Antibody Fv design against a NIPSNAP domain-containing protein

The target is a NIPSNAP domain-containing protein from a Candidatus Rokubacteria bacterium, or possibly one domain of it. Its sequence is: MGRIISIHEYDVKPGISAEQFEHALRDAEARGLLQLPGLVAHHFVKGAKGVRSGAYAAVWIYESREAWERLWGTPEHPRPPQEYPDTWKVWEEELLAPLLRDHPDRTRFTAYEELKGFGAG

The site is a mostly helical surface, with charged side chains around a small hydrophobic patch. The starting binder is this antibody Fv: VH: QVQLQQPGAELVKPGASVKLSCKASGYTFTDYIMHWVKQRPGHGLEWIGEIYPRYGVINYNEKIQKKATLTADKSSSTAFMQLSSLTSEDSAVYYCARRNMFTGSVVWGAGTTVTVSS VL: DILLTQSPAILSVSPGERVSFSCRASQSVNGILHWYQQRTNGSPRLLIKYATQSVSGIPSRFSGSGSGTDFTLSINSVESEDIANYYCQQSYSYPKTFGSGTKLEIK

In silico complex, binder last:
């Protein structure tokens, strides 16, 4: 089974500096808020070019579709936010929500299933 | 023990300003958002705004625009709310509150009763 | 702004009865709704977080249910110490808002 790669695009609230936002990202990592079963890697990124130039996103990499569905439910039956892991709730409600234009639940995202048998590595 | 200490009462004249304090102890002040809530008799609870001291981030209830100014002093672990151009509509109890939704620990101050009287 | 409508305004019950408090949101709050108790002359106290989750130190007779726009706080056997006002509060959308409140009276 291929991995799930989810990309969350963040629209930072006007008036929040890059330093303020990136400080909160470092704090989330230091506090262990992003350590979930089956989440094997994440990357915080900033648009270098294109329509999202200067804009932030997070790339979340899950070991399998099964692990991703245990955390978040299926696309047809998604897990309700009140049932999210406690650390993820803190991440979304205490760190992200004050810094974003809209609530994190309204963040644009797409979860991709990795195509097996491609790539160099 | 987490505590939020607020003065019990403030008597002020119409048109004046008042600066309400909320002194935090028993936790790392900068790690948590401090909320302010107004309660007038007969009107329930009204969220005024919040300040996240570590990041300097402030969010206000826009319905109460220009009435309240939130600040924080990290060195004294104290949050402040200044209320300006006071009228009788501002007579209320004002609470500060610190939430930790991870643990379910929510601590409220005892509230400051502001009375605006000519 | 998300309006939270609580009904009824006053509940009057006998000790030991089950009671339910209703909170209706003007739009979905995705379960990011909390319940508070406020006794006379007291500060609010968190009872239920995220619509359904228990809070440490709160008696097990308190429970929460609901999703979307309709939420319920229940006390399965009311005690005299439960005389208070009860408020729902949403944190899904700014500004954060409280419900109008329901007063519990005990006969």
């Amino acid at each position: 089974m291929g991995r799930i790669i989810s990309i969350h695009e963040y629209d930072v609230k006007p008036g929040i500096s890059a330093e303020q936002f990136e400080h909160a990202l470092r704090d989330a990592e230091a506090r262990g808020l992003l350590q979930l079963p089956g989440l094997v890697a994440h990357h915080f990124v900033k648009g270098a070019k294109g329509v999202r130039s200067g804009a932030y996103a997070a790339v979340w990499i899950y070991e399998s579709r099964e692990a991703w569905e245990r955390l978040w439910g299926t696309p047809e039956h998604p897990r309700p936010p009140q049932e999210y892991p406690d650390t993820w709730k803190v991440w979304e409600e205490e760190l992200l929500a004050p810094l974003l234009r809209d609530h994190p639940d309204r963040t644009r995202f797409t979860a991709y299933e990795e195509l097996k048998g491609f790539g160099a590595g | 023990q987490v505590q939020l200490q607020q003065p019990g009462a403030e008597l002020v004249k119409p048109g004046a300003s008042v600066k309400l304090s909320c002194k935090a102890s028993g936790y790392t002040f900068t790690d948590y958002i401090m909320h302010w809530v107004k309660q007038r008799p007969g009107h329930g609870l009204e969220w005024i705004g919040e300040i996240y001291p570590r990041y300097g981030v402030i969010n206000y209830n826009e319905k109460i625009q220009k009435k309240a100014t939130l600040t924080a002093d990290k060195s004294s672990s104290t949050a402040f709310m200044q209320l300006s151009s006071l009228t009788s509509e501002d007579s209320a109890v004002y609470y500060c509150a610190r939430r930790n939704m991870f643990t379910g620990s929510v601590v409220w101050g005892a509230g400051t009763t502001v009375t605006v009287s000519s | 702004d998300i309006l939270l409508t609580q009904s009824p305004a006053i509940l009057s019950v006998s000790p030991g009865e089950r009671v339910s408090f209703s909170c209706r949101a003007s739009q979905s709050v995705n379960g990011i709704l909390h319940w508070y108790q406020q006794r006379t002359n007291g500060s609010p106290r968190l009872l239920i977080k995220y619509a359904t989750q228990s809070v440490s130190g709160i008696p097990s007779r308190f429970s929460g249910s609901g999703s979307g726009t309709d939420f319920t706080l229940s006390i399965n056997s009311v005690e005299s110490e439960d005389i208070a006002n009860y408020y729902c509060q949403q944190s899904y959308s700014y500004p954060k808002t409280f419900g109008s409140g329901t007063k519990l009276e005990i006969k």

Heavy and light chain residues carry the prefixes H: and L:, target residues have no prefix, and numbering is sequential along each chain. Initially, CDR-H2 covers Q20 to D27 and the patch at L95, P98 and L99, CDR-H3 meets V90 and E94, and the light chain reaches P81, Q82, E93 and the loop around H103. All structures and outcomes here are computed predictions, with nothing measured in a lab. Each round mutates the template, meaning the best design so far.

Round 1 tries H:N100I + L:Y92K. H:N100 grazes E94, while L:Y92 lies against H103, D105 and R106 and hydrogen bonds to R106. With these mutations, predicted binding is far looser, and the template stays. No reliable pose emerges, so contacts cannot explain the drop, though replacing an aromatic ring with a positive charge beside R106 is a plausible cause.

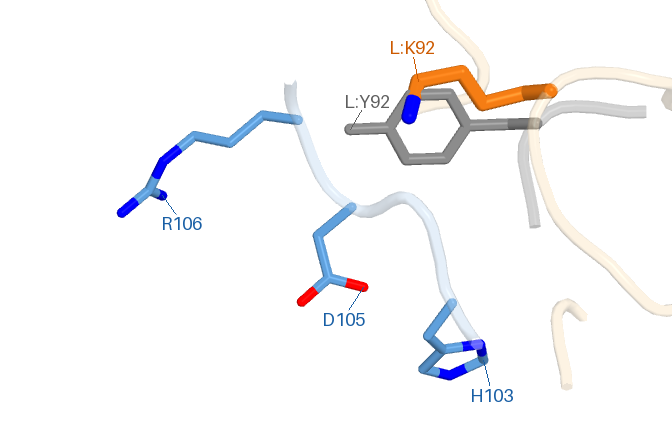
L:Y92K is shown with the old side chain in gray, the new one in orange, and target residues H103, D105 and R106 in blue. In every panel, a dashed line is a polar contact in that particular model; the text goes by what most predictions agree on, which may be fewer bonds.

Round 2 tries H:Y32F + H:Y55F. H:Y32 brushes E94. H:Y55 rests on H23, A24, D27 and L95, hydrogen bonds to D27, and has a backbone hydrogen bond to Q20. The variant is likely to bind about as well as the template and is not kept. H:F32 brushes R31, while H:F55 gives up L95 and the D27 bond but holds its other contacts. In this setting the ring appears to be enough.

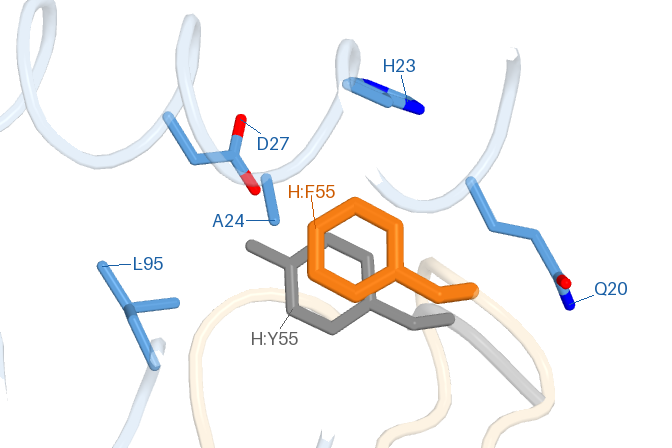
H:Y55F is shown with target residues Q20, H23, A24, D27 and L95.

Round 3 tries H:T103R + L:S91T. H:T103 has no stable target contact, and L:S91 lightly touches E93 and H103. Predicted binding improves, and the pair enters the template. The new residues contact the target no more than the old, and the hydrogen bonds from L:Q53 to K89 and L:Y92 to R106 disappear. The contacts do not explain the gain.

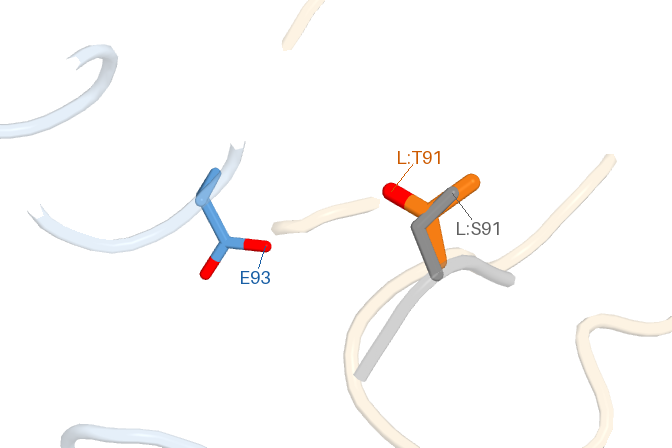
L:S91T is shown with target residue E93.

Round 4 tries H:R54K + L:G31T. H:R54 leans on H23 and forms a salt bridge with D27, and L:G31 skims Q82. The pair is predicted to bind more loosely than the template and is dropped. H:K54 keeps the bridge but leaves H23, and L:T31 skims P81 and Q82. Packing on L95, P81 and E93 is lost elsewhere. Arginine's flat guanidinium may suit the histidine ring better, or threonine may disturb CDR-L1.

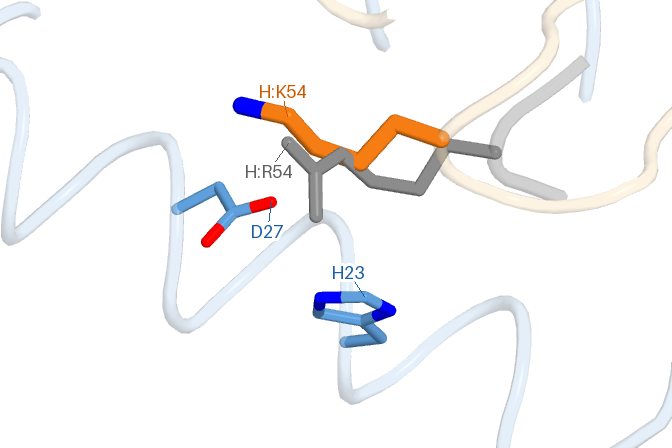
H:R54K is shown with target residues H23 and D27.

Round 5 tries H:R99K + L:G31S. H:R99 has glancing contact with E93 and E94, as L:G31 does with Q82. Computed affinity declines, so the template stands. H:K99 grazes only E94 and L:S31 hydrogen bonds to Q82, while H:F102 loses its packing on D86 and L:N30 on P81. Small loop shifts may outweigh the added bond.

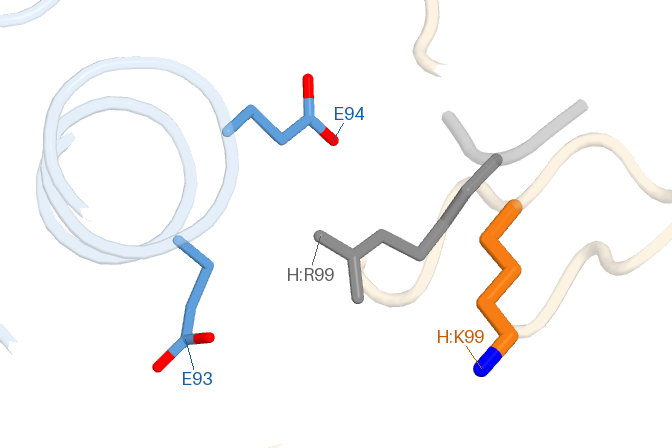
H:R99K is shown with target residues E93 and E94.

Round 6 tries H:N100S + H:F102A. H:N100 just reaches E94, and H:F102 covers D86, T87 and V90. Introducing both gives tighter predicted binding and a new template. H:S100 hydrogen bonds to E94, H:A102 sits against K89 and V90, and L:Y94 gains A97, although packing on L95 and E93 is lost elsewhere. Smaller side chains may let CDR-H3 settle better against this helix.

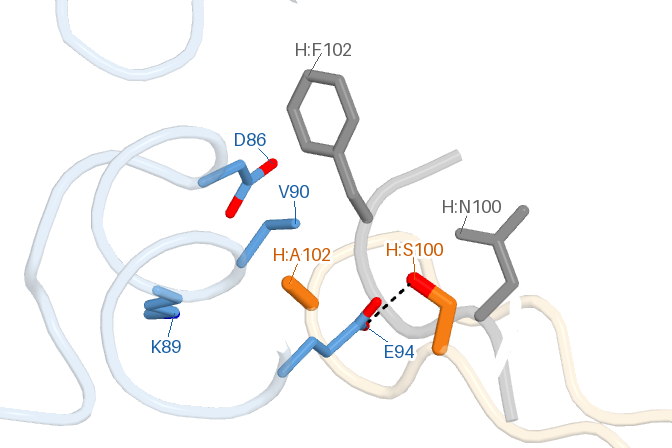
H:F102A + H:N100S is shown with target residues D86, K89, V90 and E94, the old binder laid onto the new pose.

Round 7 tries L:N30K + L:Y94H. L:N30 rests on P81, while L:Y94 contacts A97 and D102, with a backbone hydrogen bond to the latter. The variant is expected to bind about as well as the template, which stays. L:K30 still meets P81, and L:H94 has no lasting contact. New contacts from L:G31 to Q82 and L:Y92 to D105 may compensate.

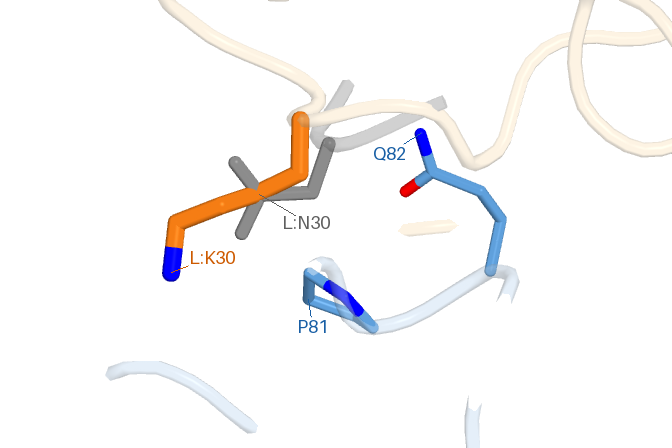
L:N30K is shown with target residues P81 and Q82.

Round 8 tries H:D31H + H:Y55F. H:D31 has no stable contact, while H:Y55 lies across H23, A24 and D27 and bonds to Q20 and D27. Modelled binding suffers greatly, and the pair is discarded. H:H31 brushes R31, and H:F55 keeps its packing but loses the D27 bond. The bonds from H:S100 to E94 and L:Y50 to E93 also go. Since H:Y55F is tolerated in round 2, its partner mutation or the altered template probably contributes.

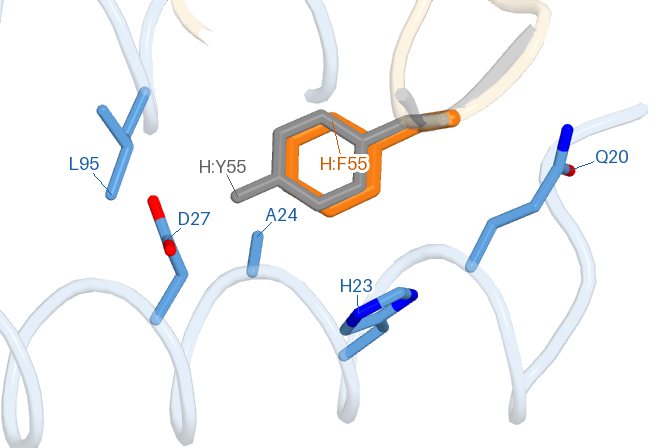
H:Y55F is shown beside target residues Q20, H23, A24, D27 and L95.

Round 9 tries L:Y50G + L:Y94F. L:Y50 lies against Q82, K89 and E93 and hydrogen bonds to E93, and L:Y94 meets A97 and D102. The prediction is much looser binding, so the template is unchanged. There is no trustworthy pose to inspect. Glycine removes a whole ring and its hydroxyl from the interface, which makes L:Y50G the likelier cause.

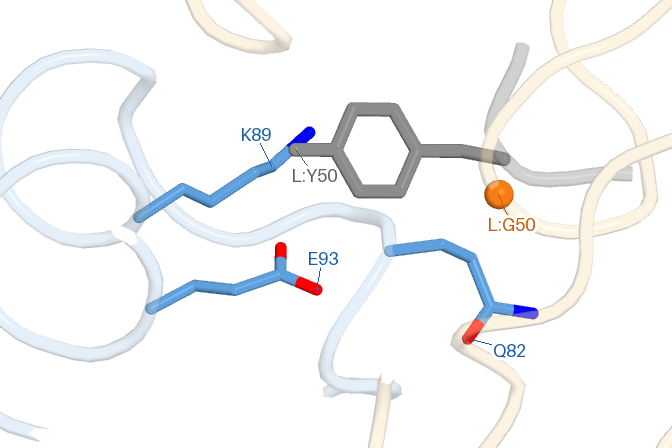
L:Y50G is shown with target residues Q82, K89 and E93.

Round 10 tries H:Y55G + H:S100Q. H:Y55 spans Q20, H23, A24 and D27, and H:S100 bonds to E94. Predicted affinity falls below the template's, and neither mutation is kept. H:G55 only skims Q20 and H23, and H:Q100 only skims V90 and E94. H:Y52 picks up L95 and a hydrogen bond to D27, which may cushion the loss of the neighboring ring.

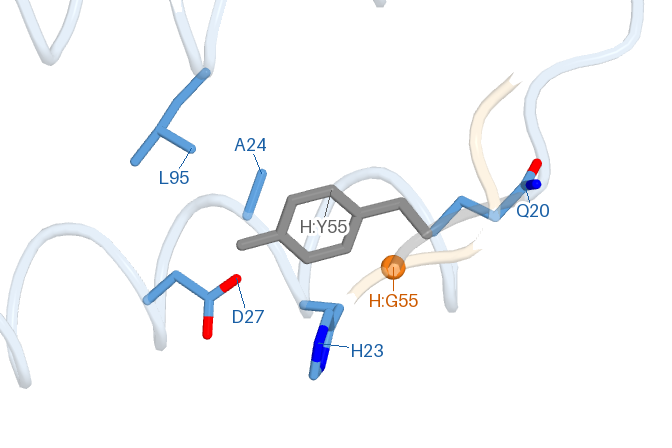
H:Y55G is shown with target residues Q20, H23, A24, D27 and L95.

Round 11 tries H:Y52I + L:I32Y. Both old residues make only marginal contacts, H:Y52 with R31, E94 and L95, and L:I32 with P81 and E93. With the pair in place, modelled binding tightens, and this becomes the template. H:I52 rests on P98, while L:Y32 spreads over P81, E93, H103 and D105 and hydrogen bonds to D105. An aliphatic chain plausibly suits the hydrophobic patch, and tyrosine seems to fill space that isoleucine leaves open.

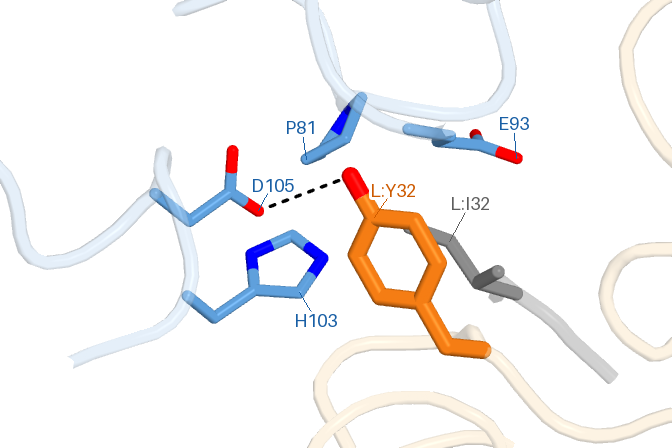
L:I32Y is shown with target residues P81, E93, H103 and D105.

Round 12 tries H:Y55F + H:A102E. H:Y55 still holds Q20, H23, A24 and D27, and H:A102 sits against K89 and V90. The variant is predicted to bind far less tightly than the template and is dropped. H:F55 loses both its bond and its packing with D27. H:E102 keeps V90 and forms a salt bridge with R31, but H:S100 loses its E94 bond and H:R103 loses the packing it now has on V90. A longer, acidic side chain near E94 may unsettle CDR-H3, adding to the loss at D27.

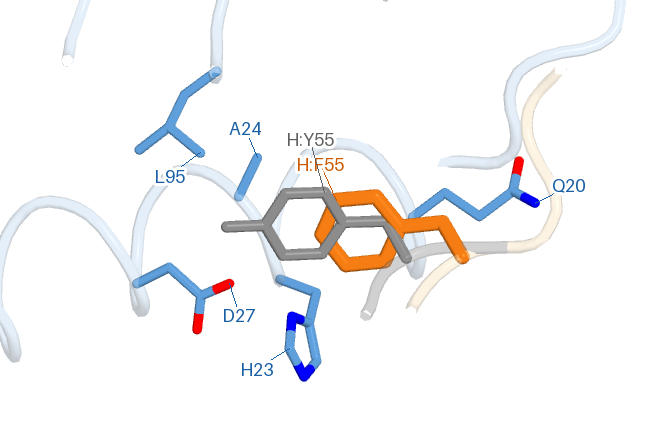
H:Y55F is shown against target residues Q20, H23, A24, D27 and L95.

Round 13 tries H:I52M + H:R99T. H:I52 rests on P98, and H:R99 by now has no stable contact. Computed binding improves, and both mutations join the template. H:M52 reaches L95, P98 and L99, while H:T99 makes no lasting contact. L:Y32 lets go of D105 as L:Y92 gains it. Flexible methionine probably covers the hydrophobic patch better, though an indirect effect of H:R99T is also possible.

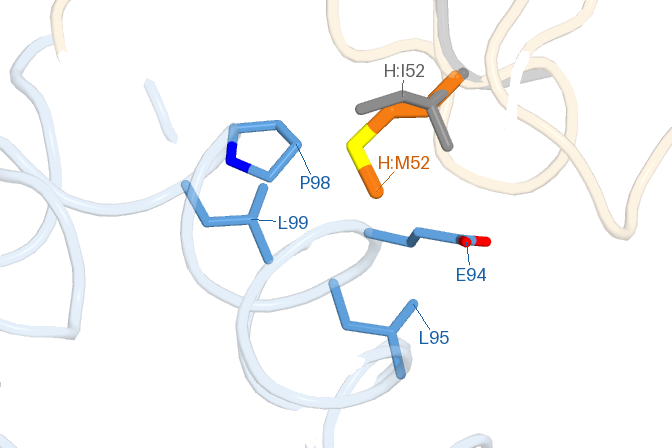
H:I52M is shown with target residues E94, L95, P98 and L99.

Round 14 tries H:D31E + L:Y94G. H:D31 grazes R31 and E94, and L:Y94 now only grazes K13, A97 and P98. Predicted binding is about level with the template, which stays. H:E31 makes the same light contacts, and L:G94 makes no stable ones. Both positions seem peripheral in this pose.

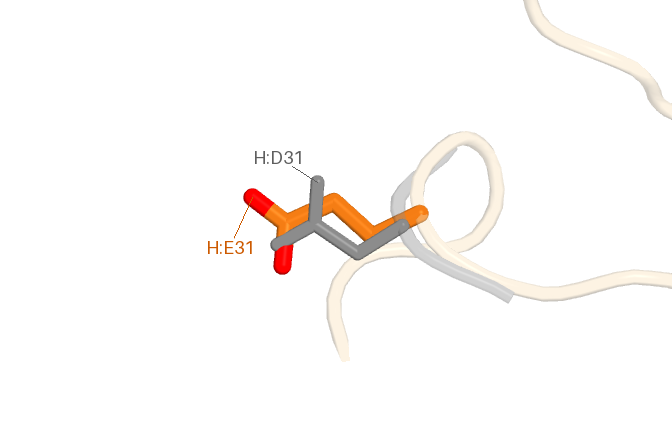
H:D31E is shown with no target residue close enough to be drawn.

Round 15 tries L:G31S + L:T91S. L:G31 lightly touches Q82, as L:T91 does H103. Modelled affinity shows no real departure from the template, and the pair is not kept. L:S31 again hydrogen bonds to Q82, and L:S91 still brushes H103. As in round 5, the extra Q82 bond comes with no net gain, perhaps because water serves that glutamine just as well.

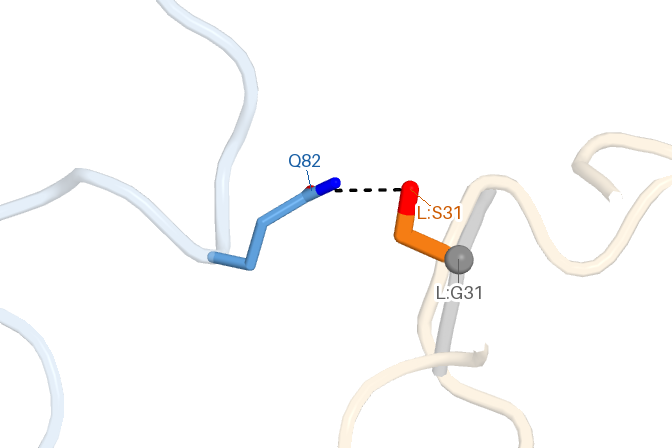
L:G31S is shown with target residue Q82.

The best design is the template from round 13, which carries H:Y52M + H:R99T + H:N100S + H:F102A + H:T103R + L:I32Y + L:S91T. It is predicted to bind far better than the start, and its interface is modelled with confidence. Its sequence is: VH: QVQLQQPGAELVKPGASVKLSCKASGYTFTDYIMHWVKQRPGHGLEWIGEIMPRYGVINYNEKIQKKATLTADKSSSTAFMQLSSLTSEDSAVYYCARTSMARGSVVWGAGTTVTVSS VL: DILLTQSPAILSVSPGERVSFSCRASQSVNGYLHWYQQRTNGSPRLLIKYATQSVSGIPSRFSGSGSGTDFTLSINSVESEDIANYYCQQTYSYPKTFGSGTKLEIK

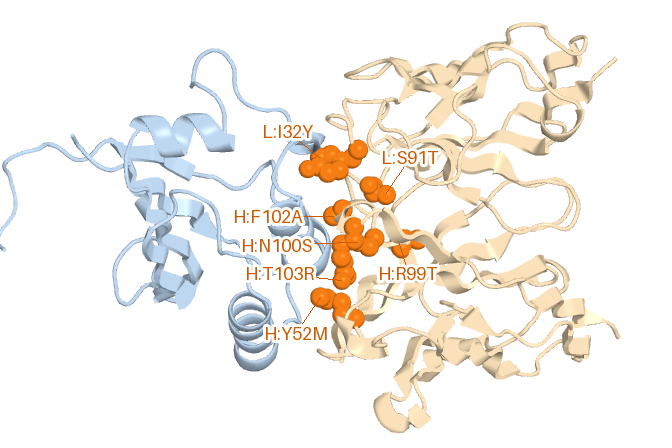
The whole final complex is shown with the target in pale blue, the binder in pale orange, and side chains that differ from the start as orange spheres.

Because the mutations come in pairs, preferences at single positions are inferences. In CDR-H2, the predictions favor a flexible hydrophobic side chain, H:M52, on L95, P98 and L99, with H:V57 covering I16 and L99 and H:N59 bonding to K13. Against H23 and D27 they favor H:R54 and H:Y55, each combining a flat surface with a hydrogen bond donor. In CDR-H3 they favor small residues, with H:S100 bonding to E94 and H:A102 against K89 and V90. H:R103 ends up in a salt bridge with E94, despite the like charge of R31 nearby. On the light chain they favor tyrosines: L:Y32 between P81, E93 and H103, L:Y50 on Q82 and E93, and L:Y92 on H103, D105 and R106.

The predictions argue against removing the ring at H:55, L:50 or L:92, and against lysine at H:54 or glutamate at H:102. Phenylalanine at H:55 is a risk, tolerated in one pairing but present in two large predicted losses. L:94 appears permissive, while enlarging L:G31 shows no benefit. Above all, they favor filling out the packing while preserving the hydrogen bonds to the target's D27, E93 and E94.